Designing a minibinder against a PKD domain-containing protein

The target, a PKD domain-containing protein from Nocardioidaceae: MAFTFCPATQQYASPVLTTGLIRRAFAELPLPAGELVVQPPDGLTLVNFDTNFYTTSTRPIARTVTLLGQQVTLEATPATFHWDFDDGRSLSTDEPGAPYPRLDVTHNYLRTGTYRPSLSTTYTGRFRVGGGAWRQIPGTVTIDGTGRALRAIEAEPKLVGY

The starting binder, a 73-residue minibinder: MKYLEITFPDDKEYIYYDPDTGKFYQELEKDLDPYEYAQLIFVLKKLIKKNPDDKDLKKALKKAIKELEKLIY

Folding the sequences together gives this model.
Amino acid sequence: MAFTFCPATQQYASPVLTTGLIRRAFAELPLPAGELVVQPPDGLTLVNFDTNFYTTSTRPIARTVTLLGQQVTLEATPATFHWDFDDGRSLSTDEPGAPYPRLDVTHNYLRTGTYRPSLSTTYTGRFRVGGGAWRQIPGTVTIDGTGRALRAIEAEPKLVGY
Amino acid sequence: MKYLEITFPDDKEYIYYDPDTGKFYQELEKDLDPYEYAQLIFVLKKLIKKNPDDKDLKKALKKAIKELEKLIY
């Protein structure tokens, strides 16, 4: 044997990637806060109007890192969306909302005021070592987004005729 | 001719309404997009509460809902 060997004669084991090491690497990924889209888009809504919320930040994100000398690909997938409406109410969904005219995630502000609704995204993960099979990462990572300014106002409609 | 004047704190908007035909239009007969129909439906419901005997408002509301549904199907 000039170069390589029987594994037994090497008396070494490949480094073992523990669940804890994988979970730490997953939790340390630079995952984006999802983009919160509010409709109406101009930072104004009407009291009691179905204000619509969605995110386009729905695609899995993959990163390859080196752990114990091994190449590990981590894939984070947005799975749960937490909508904080900043009026004491919130909602969690498995769906990312949708732009008008679909009203998948809506909220009615009951009082005039200034609010800062925000989106937090919970990612699930899977990993593979080299080109191996994908395996689930136990646990999740939640990334809090910055809020968007939103005023709830009254509008005064009038029917005019002549 | 009748029209809806919608006063916001910083702006006014106008949506023209012909009760004989049930048509809604903006300046130069521009169509309303789905977001504009959602706002129209909201303000029509408010007007109906204030004018419960106005049959044309109720007819206009039904028409606006139908037009919005066309835009999503």
């Amino acid at each position: 044997m000039a170069f390589t060997f029987c594994p037994a004669t090497q008396q070494y084991a490949s480094p073992v990637l523990t669940t804890g090491l994988i979970r730490r690497a997953f939790a340390e990924l630079p995952l984006p806060a999802g983009e919160l889209v509010v409709q109406p888009p101009d930072g104004l809504t009407l009291v009691n109007f179905d204000t619509n919320f969605y995110t386009t930040s729905t695609r899995p994100i993959a990163r390859t890192v080196t752990l114990l000398g091994q190449q590990v690909t981590l894939e984070a997938t947005p799975a749960t969306f937490h909508w904080d409406f900043d009026d004491g109410r919130s909602l969690s969904t498995d769906e990312p909302g949708a732009p008008y005219p679909r009203l998948d995630v809506t909220h009615n502000y009951l009082r005039t005021g200034t609010y800062r609704p925000s989106l937090s995204t919970t990612y699930t993960g899977r990993f593979r070592v080299g080109g191996g099979a994908w395996r689930q990462i136990p646990g999740t990572v939640t990334i809090d987004g910055t809020g968007r300014a939103l005023r709830a106002i009254e509008a005064e409609p009038k029917l005019v005729g002549y | 001719m009748k029209y809806l004047e919608i006063t916001f704190p910083d702006d006014k908007e106008y949506i023209y309404y012909d009760p004989d035909t049930g048509k809604f239009y903006q300046e130069l007969e521009k169509d309303l997009d789905p977001y504009e129909y959602a706002q129209l439906i909201f303000v029509l419901k408010k007007l109906i509460k204030k004018n419960p005997d106005d049959k044309d408002l109720k007819k206009a509301l039904k028409k606006a809902i139908k037009e919005l549904e066309k835009l999503i199907y």

The target site comprises a strand from Arg151 to Val160 followed by Gly161 and Tyr162, a stretch from Gln39 to Phe49, and a loop carrying Tyr100 and Pro101. All structures and outcomes here are computed, and none has been tested experimentally. Each trial modifies the best design so far, called the template. Substituted positions always belong to the binder.

Trial 1. With isoleucine in place of Pro34, the binder is likely far tighter than the starting design. The model cannot place the original reliably, whereas Ile34, in the first helix, rests against target Tyr100. A branched hydrocarbon suits an aromatic ring, and removing proline may also steady the helix. This becomes the template.

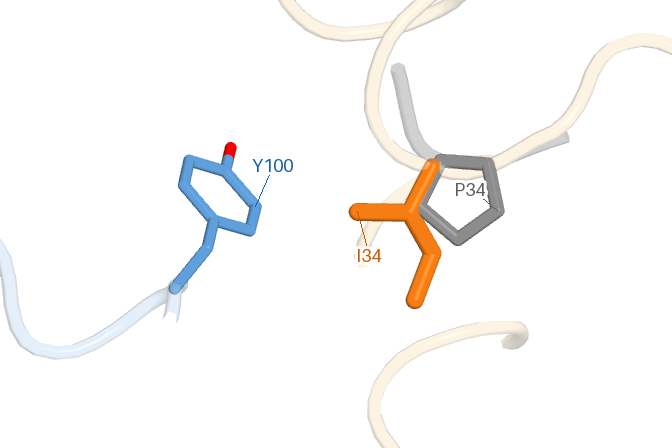
Isoleucine in place of Pro34 beside target Tyr100, with the old binder overlaid on the new pose (old side chain gray, new orange, target residues blue). Throughout, dashed lines are the polar contacts of just the one model drawn; the text follows the consensus of the predictions, so the two can differ.

Trial 2. With tyrosine in place of Met1, leucine in place of Phe42, arginine in place of Lys50 and leucine in place of Ile72, the predicted interaction is greatly weakened. No dependable pose remains. In the template, Phe42 of the first helix lies against target Leu46, Asn48 and Phe49. Leucine may fill that space poorly, though any of the substitutions could be responsible.

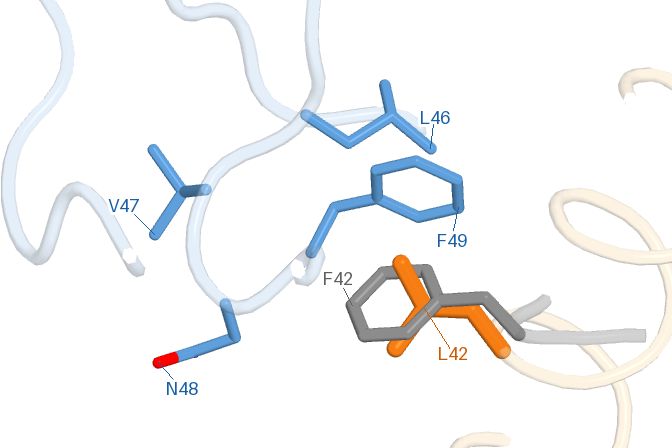
Leucine in place of Phe42, with target Leu46, Val47, Asn48 and Phe49.

Trial 3. When alanine in place of Lys2, isoleucine in place of Leu4, tyrosine in place of Phe42 and valine in place of Ile72 are introduced, the modelled complex is much weaker. Docking is again uncertain. The template's Lys2 and Leu4 touch target Leu159, and its Ile72 touches target Pro101. Shortened side chains could forfeit packing, or the new hydroxyl at 42 may fit badly.

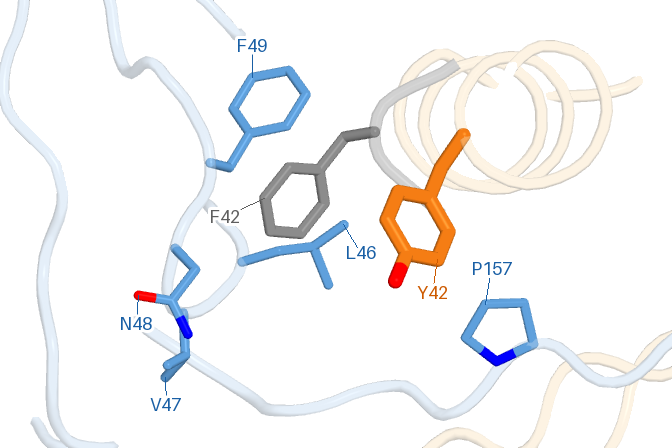
Tyrosine in place of Phe42, with target Leu46 to Phe49 and Pro157.

Trial 4. The binder bearing aspartate in place of Phe8, isoleucine in place of Ala38 and histidine in place of Phe42 is predicted to engage the target far less tightly than the template. It has no settled position. Phe8, on the first strand, had covered target Leu46, Ile153 and Ala155, an oily patch where a charge is probably costly. The other substitutions also alter interface residues, so the cause is unresolved.

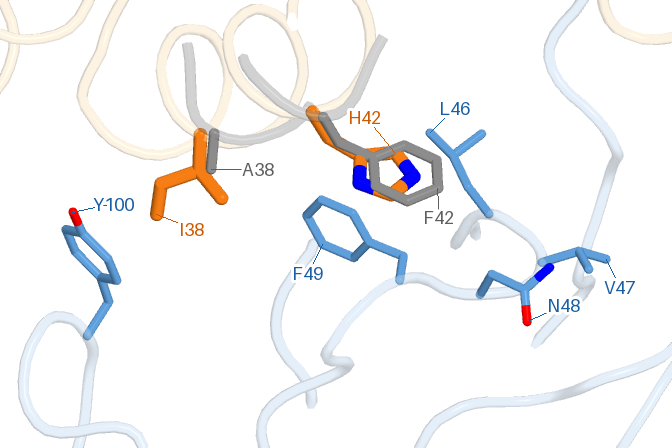
Histidine in place of Phe42 and isoleucine in place of Ala38, with target Leu46 to Phe49 and Tyr100.

Trial 5. Tyrosine in place of Pro9, tryptophans in place of Val43 and Lys46, and glutamate in place of Leu47 give a binder that is likely far looser. The pose is lost. Val43 and Leu47 had met target Pro157 from the first helix, and a bulky ring and a charge plausibly disrupt that nonpolar fit.

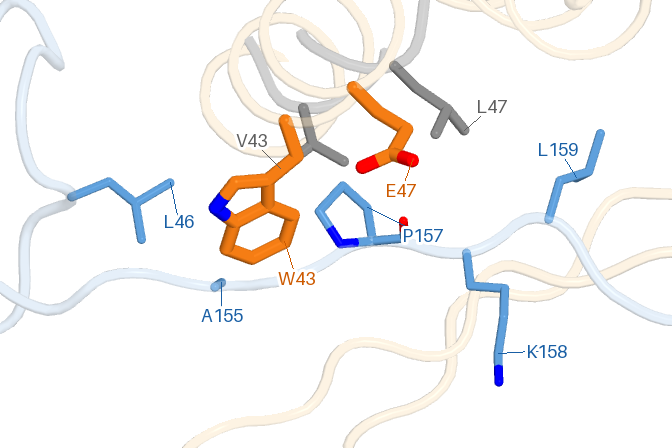
Tryptophan in place of Val43 and glutamate in place of Leu47, with target Leu46, Ala155 and Pro157 to Leu159.

Trial 6. With glycine in place of Pro9, phenylalanine in place of Tyr35 and leucine in place of Ile72, the predicted interaction is strengthened. Phe35 gives up tyrosine's hydrogen bond to target Gln39 but still lies along target Gln39, Pro40 and Pro41. Both it and Leu72, in the second helix, now reach target Tyr100. Gly9 leaves target Ile153 and grazes Glu154, while binder Asp10 loses its salt bridge to target Arg151. Fuller packing around Tyr100 may outweigh these losses, and all three substitutions enter the template.

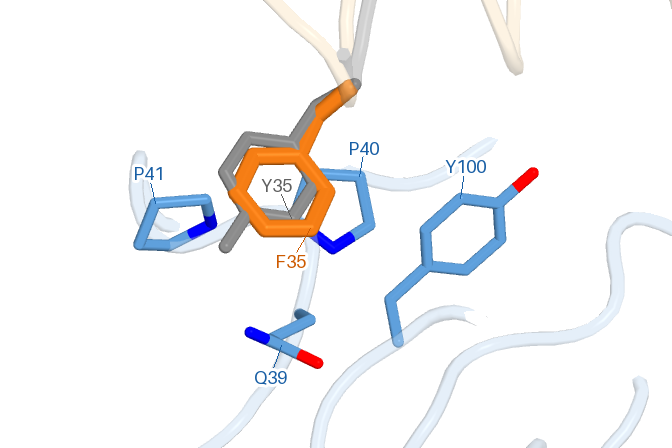
Phenylalanine in place of Tyr35, with target Gln39, Pro40, Pro41 and Tyr100.

Trial 7. When isoleucine in place of Ala38, histidine in place of Phe42 and alanine in place of Leu47 are introduced, the modelled complex is weaker. Each keeps its partners, His42 adds a hydrogen bond to the backbone of target Val47, and binder Lys46 pairs with target Glu154, although binder Leu72 leaves target Pro101. The contacts explain little; burying polar histidine or crowding target Phe49 and Tyr100 with Ile38 may be the cost.

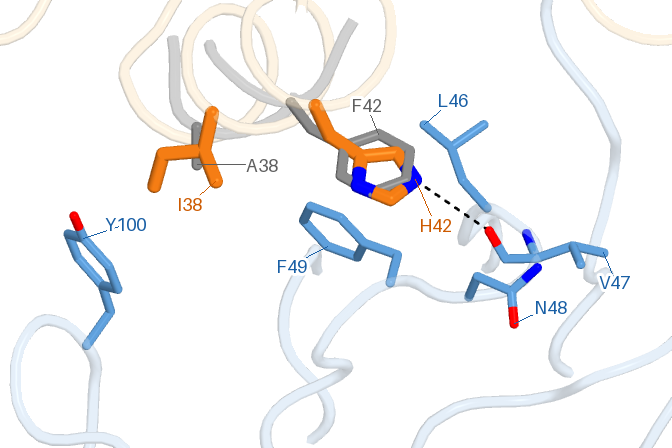
Histidine in place of Phe42 and isoleucine in place of Ala38, with target Leu46 to Phe49 and Tyr100.

Trial 8. The binder bearing methionine in place of Ile6, phenylalanine in place of Ile34, tyrosine in place of Phe35 and isoleucine in place of Leu72 is expected to bind far less tightly. Ile6, on the first strand, had rested on target Ala155 and Pro157, whereas Met6 only brushes Glu156. Phe34 still meets target Tyr100, but positions 35 and 72 no longer do. Packing thins in two regions, and either could matter.

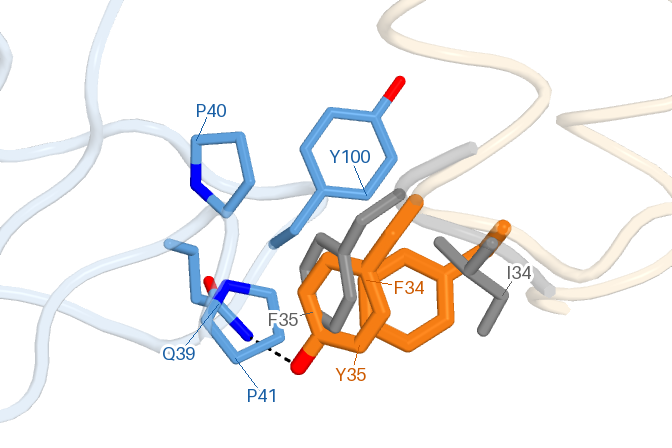
Tyrosine in place of Phe35 and phenylalanine in place of Ile34, with target Gln39 to Pro41 and Tyr100.

Trial 9. With tyrosine in place of Phe35 and serine in place of Phe42, the binder is likely looser than the template. Tyr35 keeps its neighbours and regains the hydrogen bond to target Gln39. Little Ser42 abandons target Leu46 and Asn48 and scarcely reaches Phe49, making it the likelier cause.

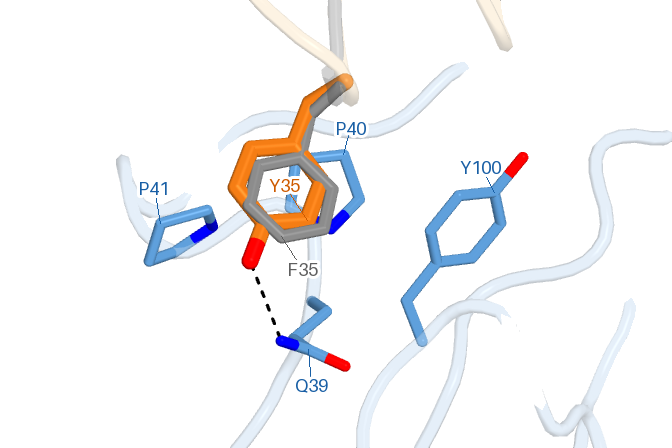
Tyrosine in place of Phe35, with target Gln39 to Pro41 and Tyr100.

Trial 10. In the variant with methionine in place of Gln39, the predicted interaction is preserved. This first-helix residue keeps target Leu46 and Phe49 and adds Pro40. Methionine has similar reach and suits nonpolar neighbours, yet brings no clear gain, so the template stands.

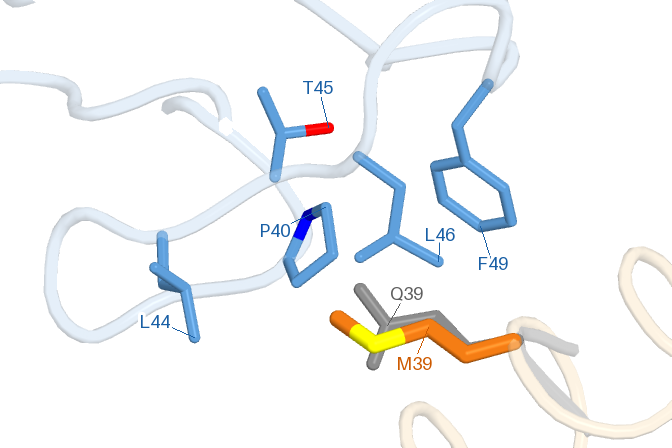
Methionine in place of binder Gln39, with target Pro40, Leu44 to Leu46 and Phe49.

Trial 11. When tryptophan in place of Phe8, valine in place of Lys46 and methionine in place of Tyr73 are introduced, the modelled complex is about as tight. Trp8 keeps target Leu46 and Ile153 but loses Ala155, so another aromatic seems acceptable. The other two positions shed only glancing contacts.

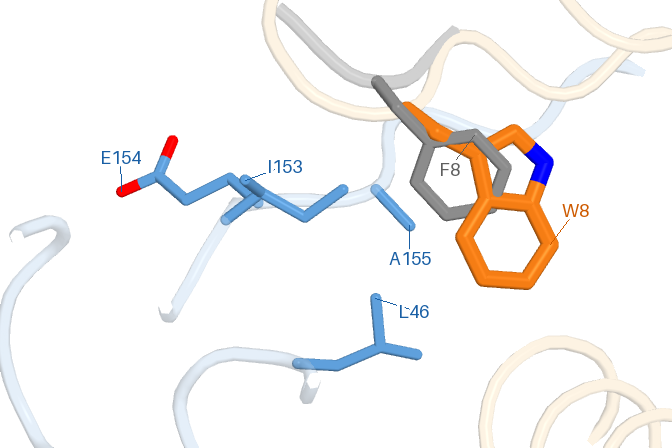
Tryptophan in place of Phe8, with target Leu46 and Ile153 to Ala155.

Trial 12. The binder bearing glutamate in place of Asp31 is predicted to engage the target about as tightly as the template. This loop position keeps its charge and makes no lasting target contact in either form.

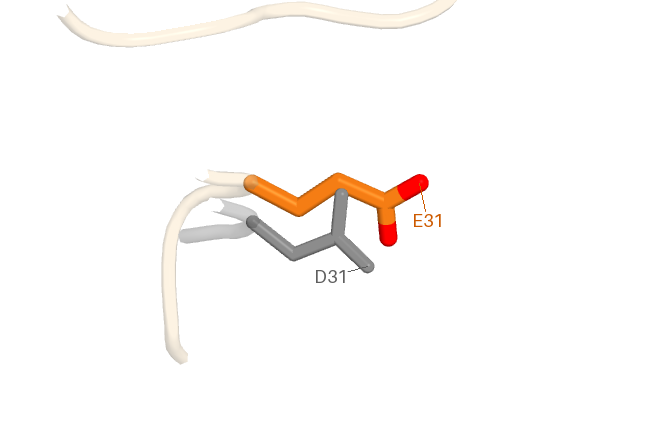
Glutamate in place of Asp31, with no target residue near enough to draw.

Trial 13. With glutamate in place of Lys50, binding is likely on par with the template. Neither side chain holds the target, which probably explains why charge reversal is tolerated. Binder Lys2 slips off target Tyr162 without evident cost.

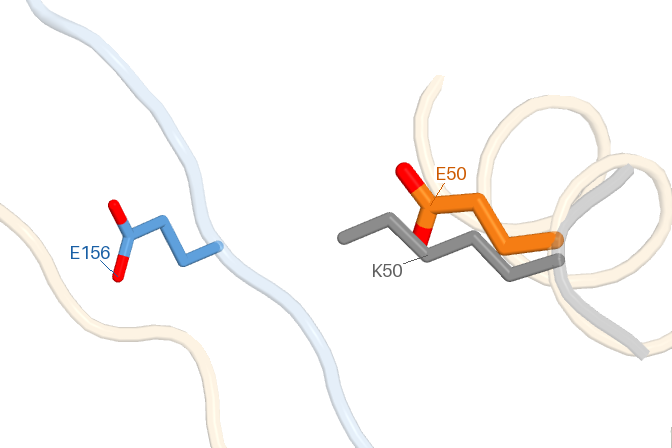
Glutamate in place of Lys50, with target Glu156.

Trial 14. In the variant with asparagine in place of Gln39, the predicted interaction is greatly weakened. Asn39 touches target Leu46 but no longer Phe49. Since glutamine and methionine both serve, length appears to matter more than polarity, and asparagine's weaker taste for helices may add to the penalty.

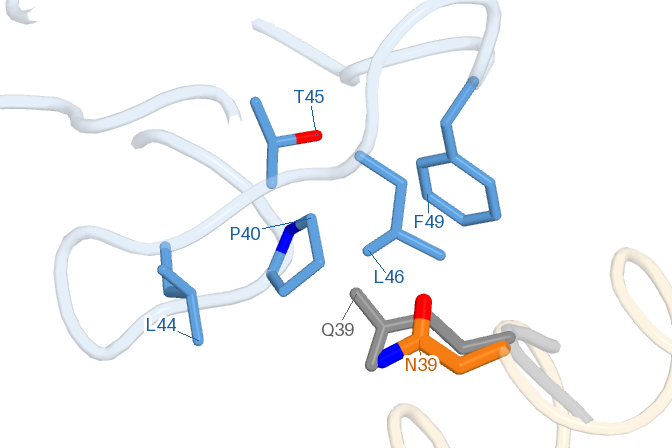
Asparagine in place of binder Gln39, with target Pro40, Leu44 to Leu46 and Phe49.

Trial 15. When glutamine in place of Phe35 is introduced, the modelled complex is essentially no different. Gln35 loses target Tyr100 but still lies along Gln39 to Pro41. An aromatic ring is apparently optional, which cautions against crediting Phe35 alone for trial 6.

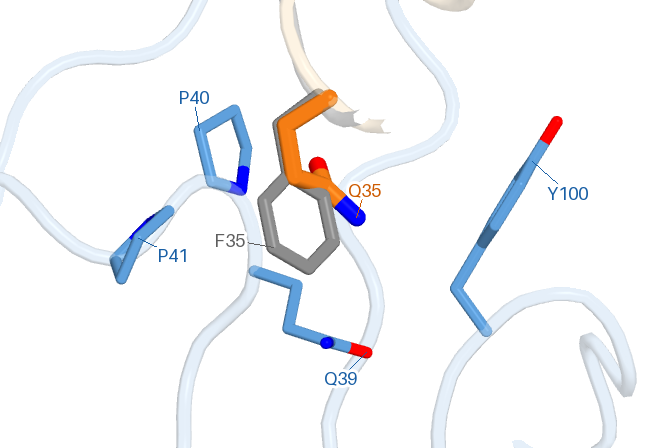
Glutamine in place of Phe35, with target Gln39 to Pro41 and Tyr100.

Trial 16. The binder bearing alanine in place of Leu47 and phenylalanine in place of Asp54 is predicted to engage the target more tightly. Ala47 still reaches target Pro157. Loop residue 54, previously out of contact, now lays a ring against target Leu159 and Tyr162. That added burial may explain the gain, though it is not isolated. Both substitutions enter the template.

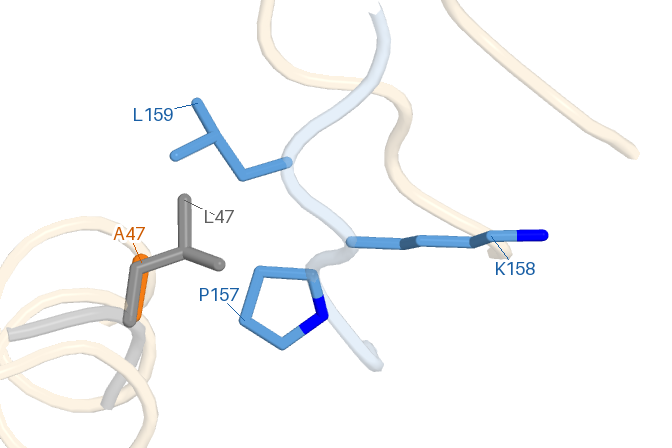
Alanine in place of Leu47, with target Pro157, Lys158 and Leu159.

Trial 17. With isoleucine in place of Lys12, phenylalanine in place of Pro19, methionine in place of Gln39 and aspartate in place of Phe54, the binder is likely tighter than the template. Ile12, on the second strand, newly meets target Leu44 and Ile153. Asp54 releases target Leu159 and Tyr162, but loop residue Phe19 takes up Leu159. Met39 again adds target Pro40. Elsewhere, binder Lys46 forms a salt bridge with target Glu154, binder Ala38 and Leu68 leave target Tyr100, and binder Asp33 approaches the like-charged target Asp42. Met39 was neutral alone, so the new packing at 12 and 19 is the more plausible source of improvement. All four substitutions are kept.

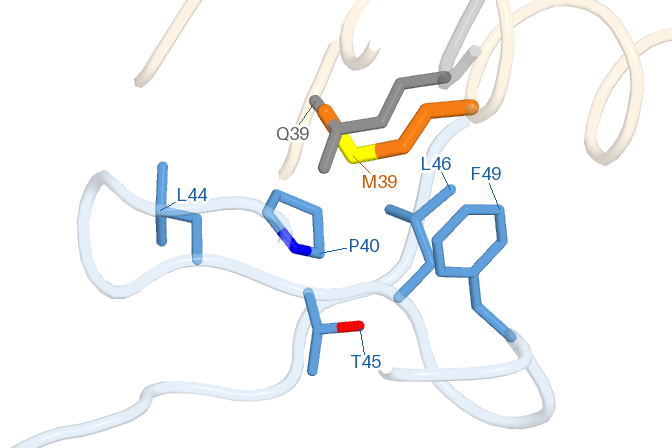
Methionine in place of binder Gln39, with target Pro40, Leu44 to Leu46 and Phe49.

The design from trial 17 is the best overall, with a confidently modelled interface and predicted binding far tighter than the start.

Its sequence: MKYLEITFGDDIEYIYYDFDTGKFYQELEKDLDIFEYAMLIFVLKKAIKKNPDDKDLKKALKKAIKELEKLLY

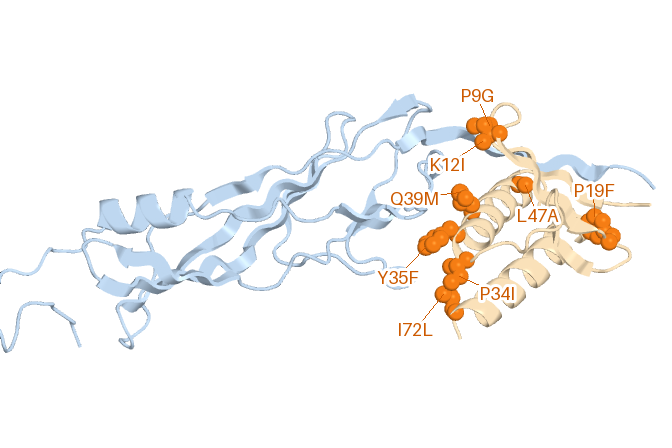
The final complex, target pale blue and binder pale orange, with side chains that differ from the start as orange spheres.

The predictions favor a binder that pairs a strand with the target and covers the adjoining nonpolar surface. Binder Tyr3, Glu5, Thr7 and Gly9 make backbone hydrogen bonds to target Val160, Lys158, Glu156 and Glu154, respectively. Around them, the favored side chains are isoleucine at 6, an aromatic at 8, and hydrophobic residues at 12 and 19 to cover target Ile153 and Leu159.

The first helix does best with isoleucine at 34 against target Tyr100, which binder Leu72 also touches. It favors a long glutamine or methionine at 39 and phenylalanine at 42, both against target Leu46 and Phe49, with compact nonpolar residues at 38, 43 and 47. Positions 31, 35 and 50 tolerate the polar substitutions tried singly.

The clearest things to avoid are proline at 34 and asparagine at 39. Every design that replaces Phe42 also fares worse, although always with other substitutions present. With the same caveat, the predictions argue against charge at 8 or 47 and bulk at 38 or 43.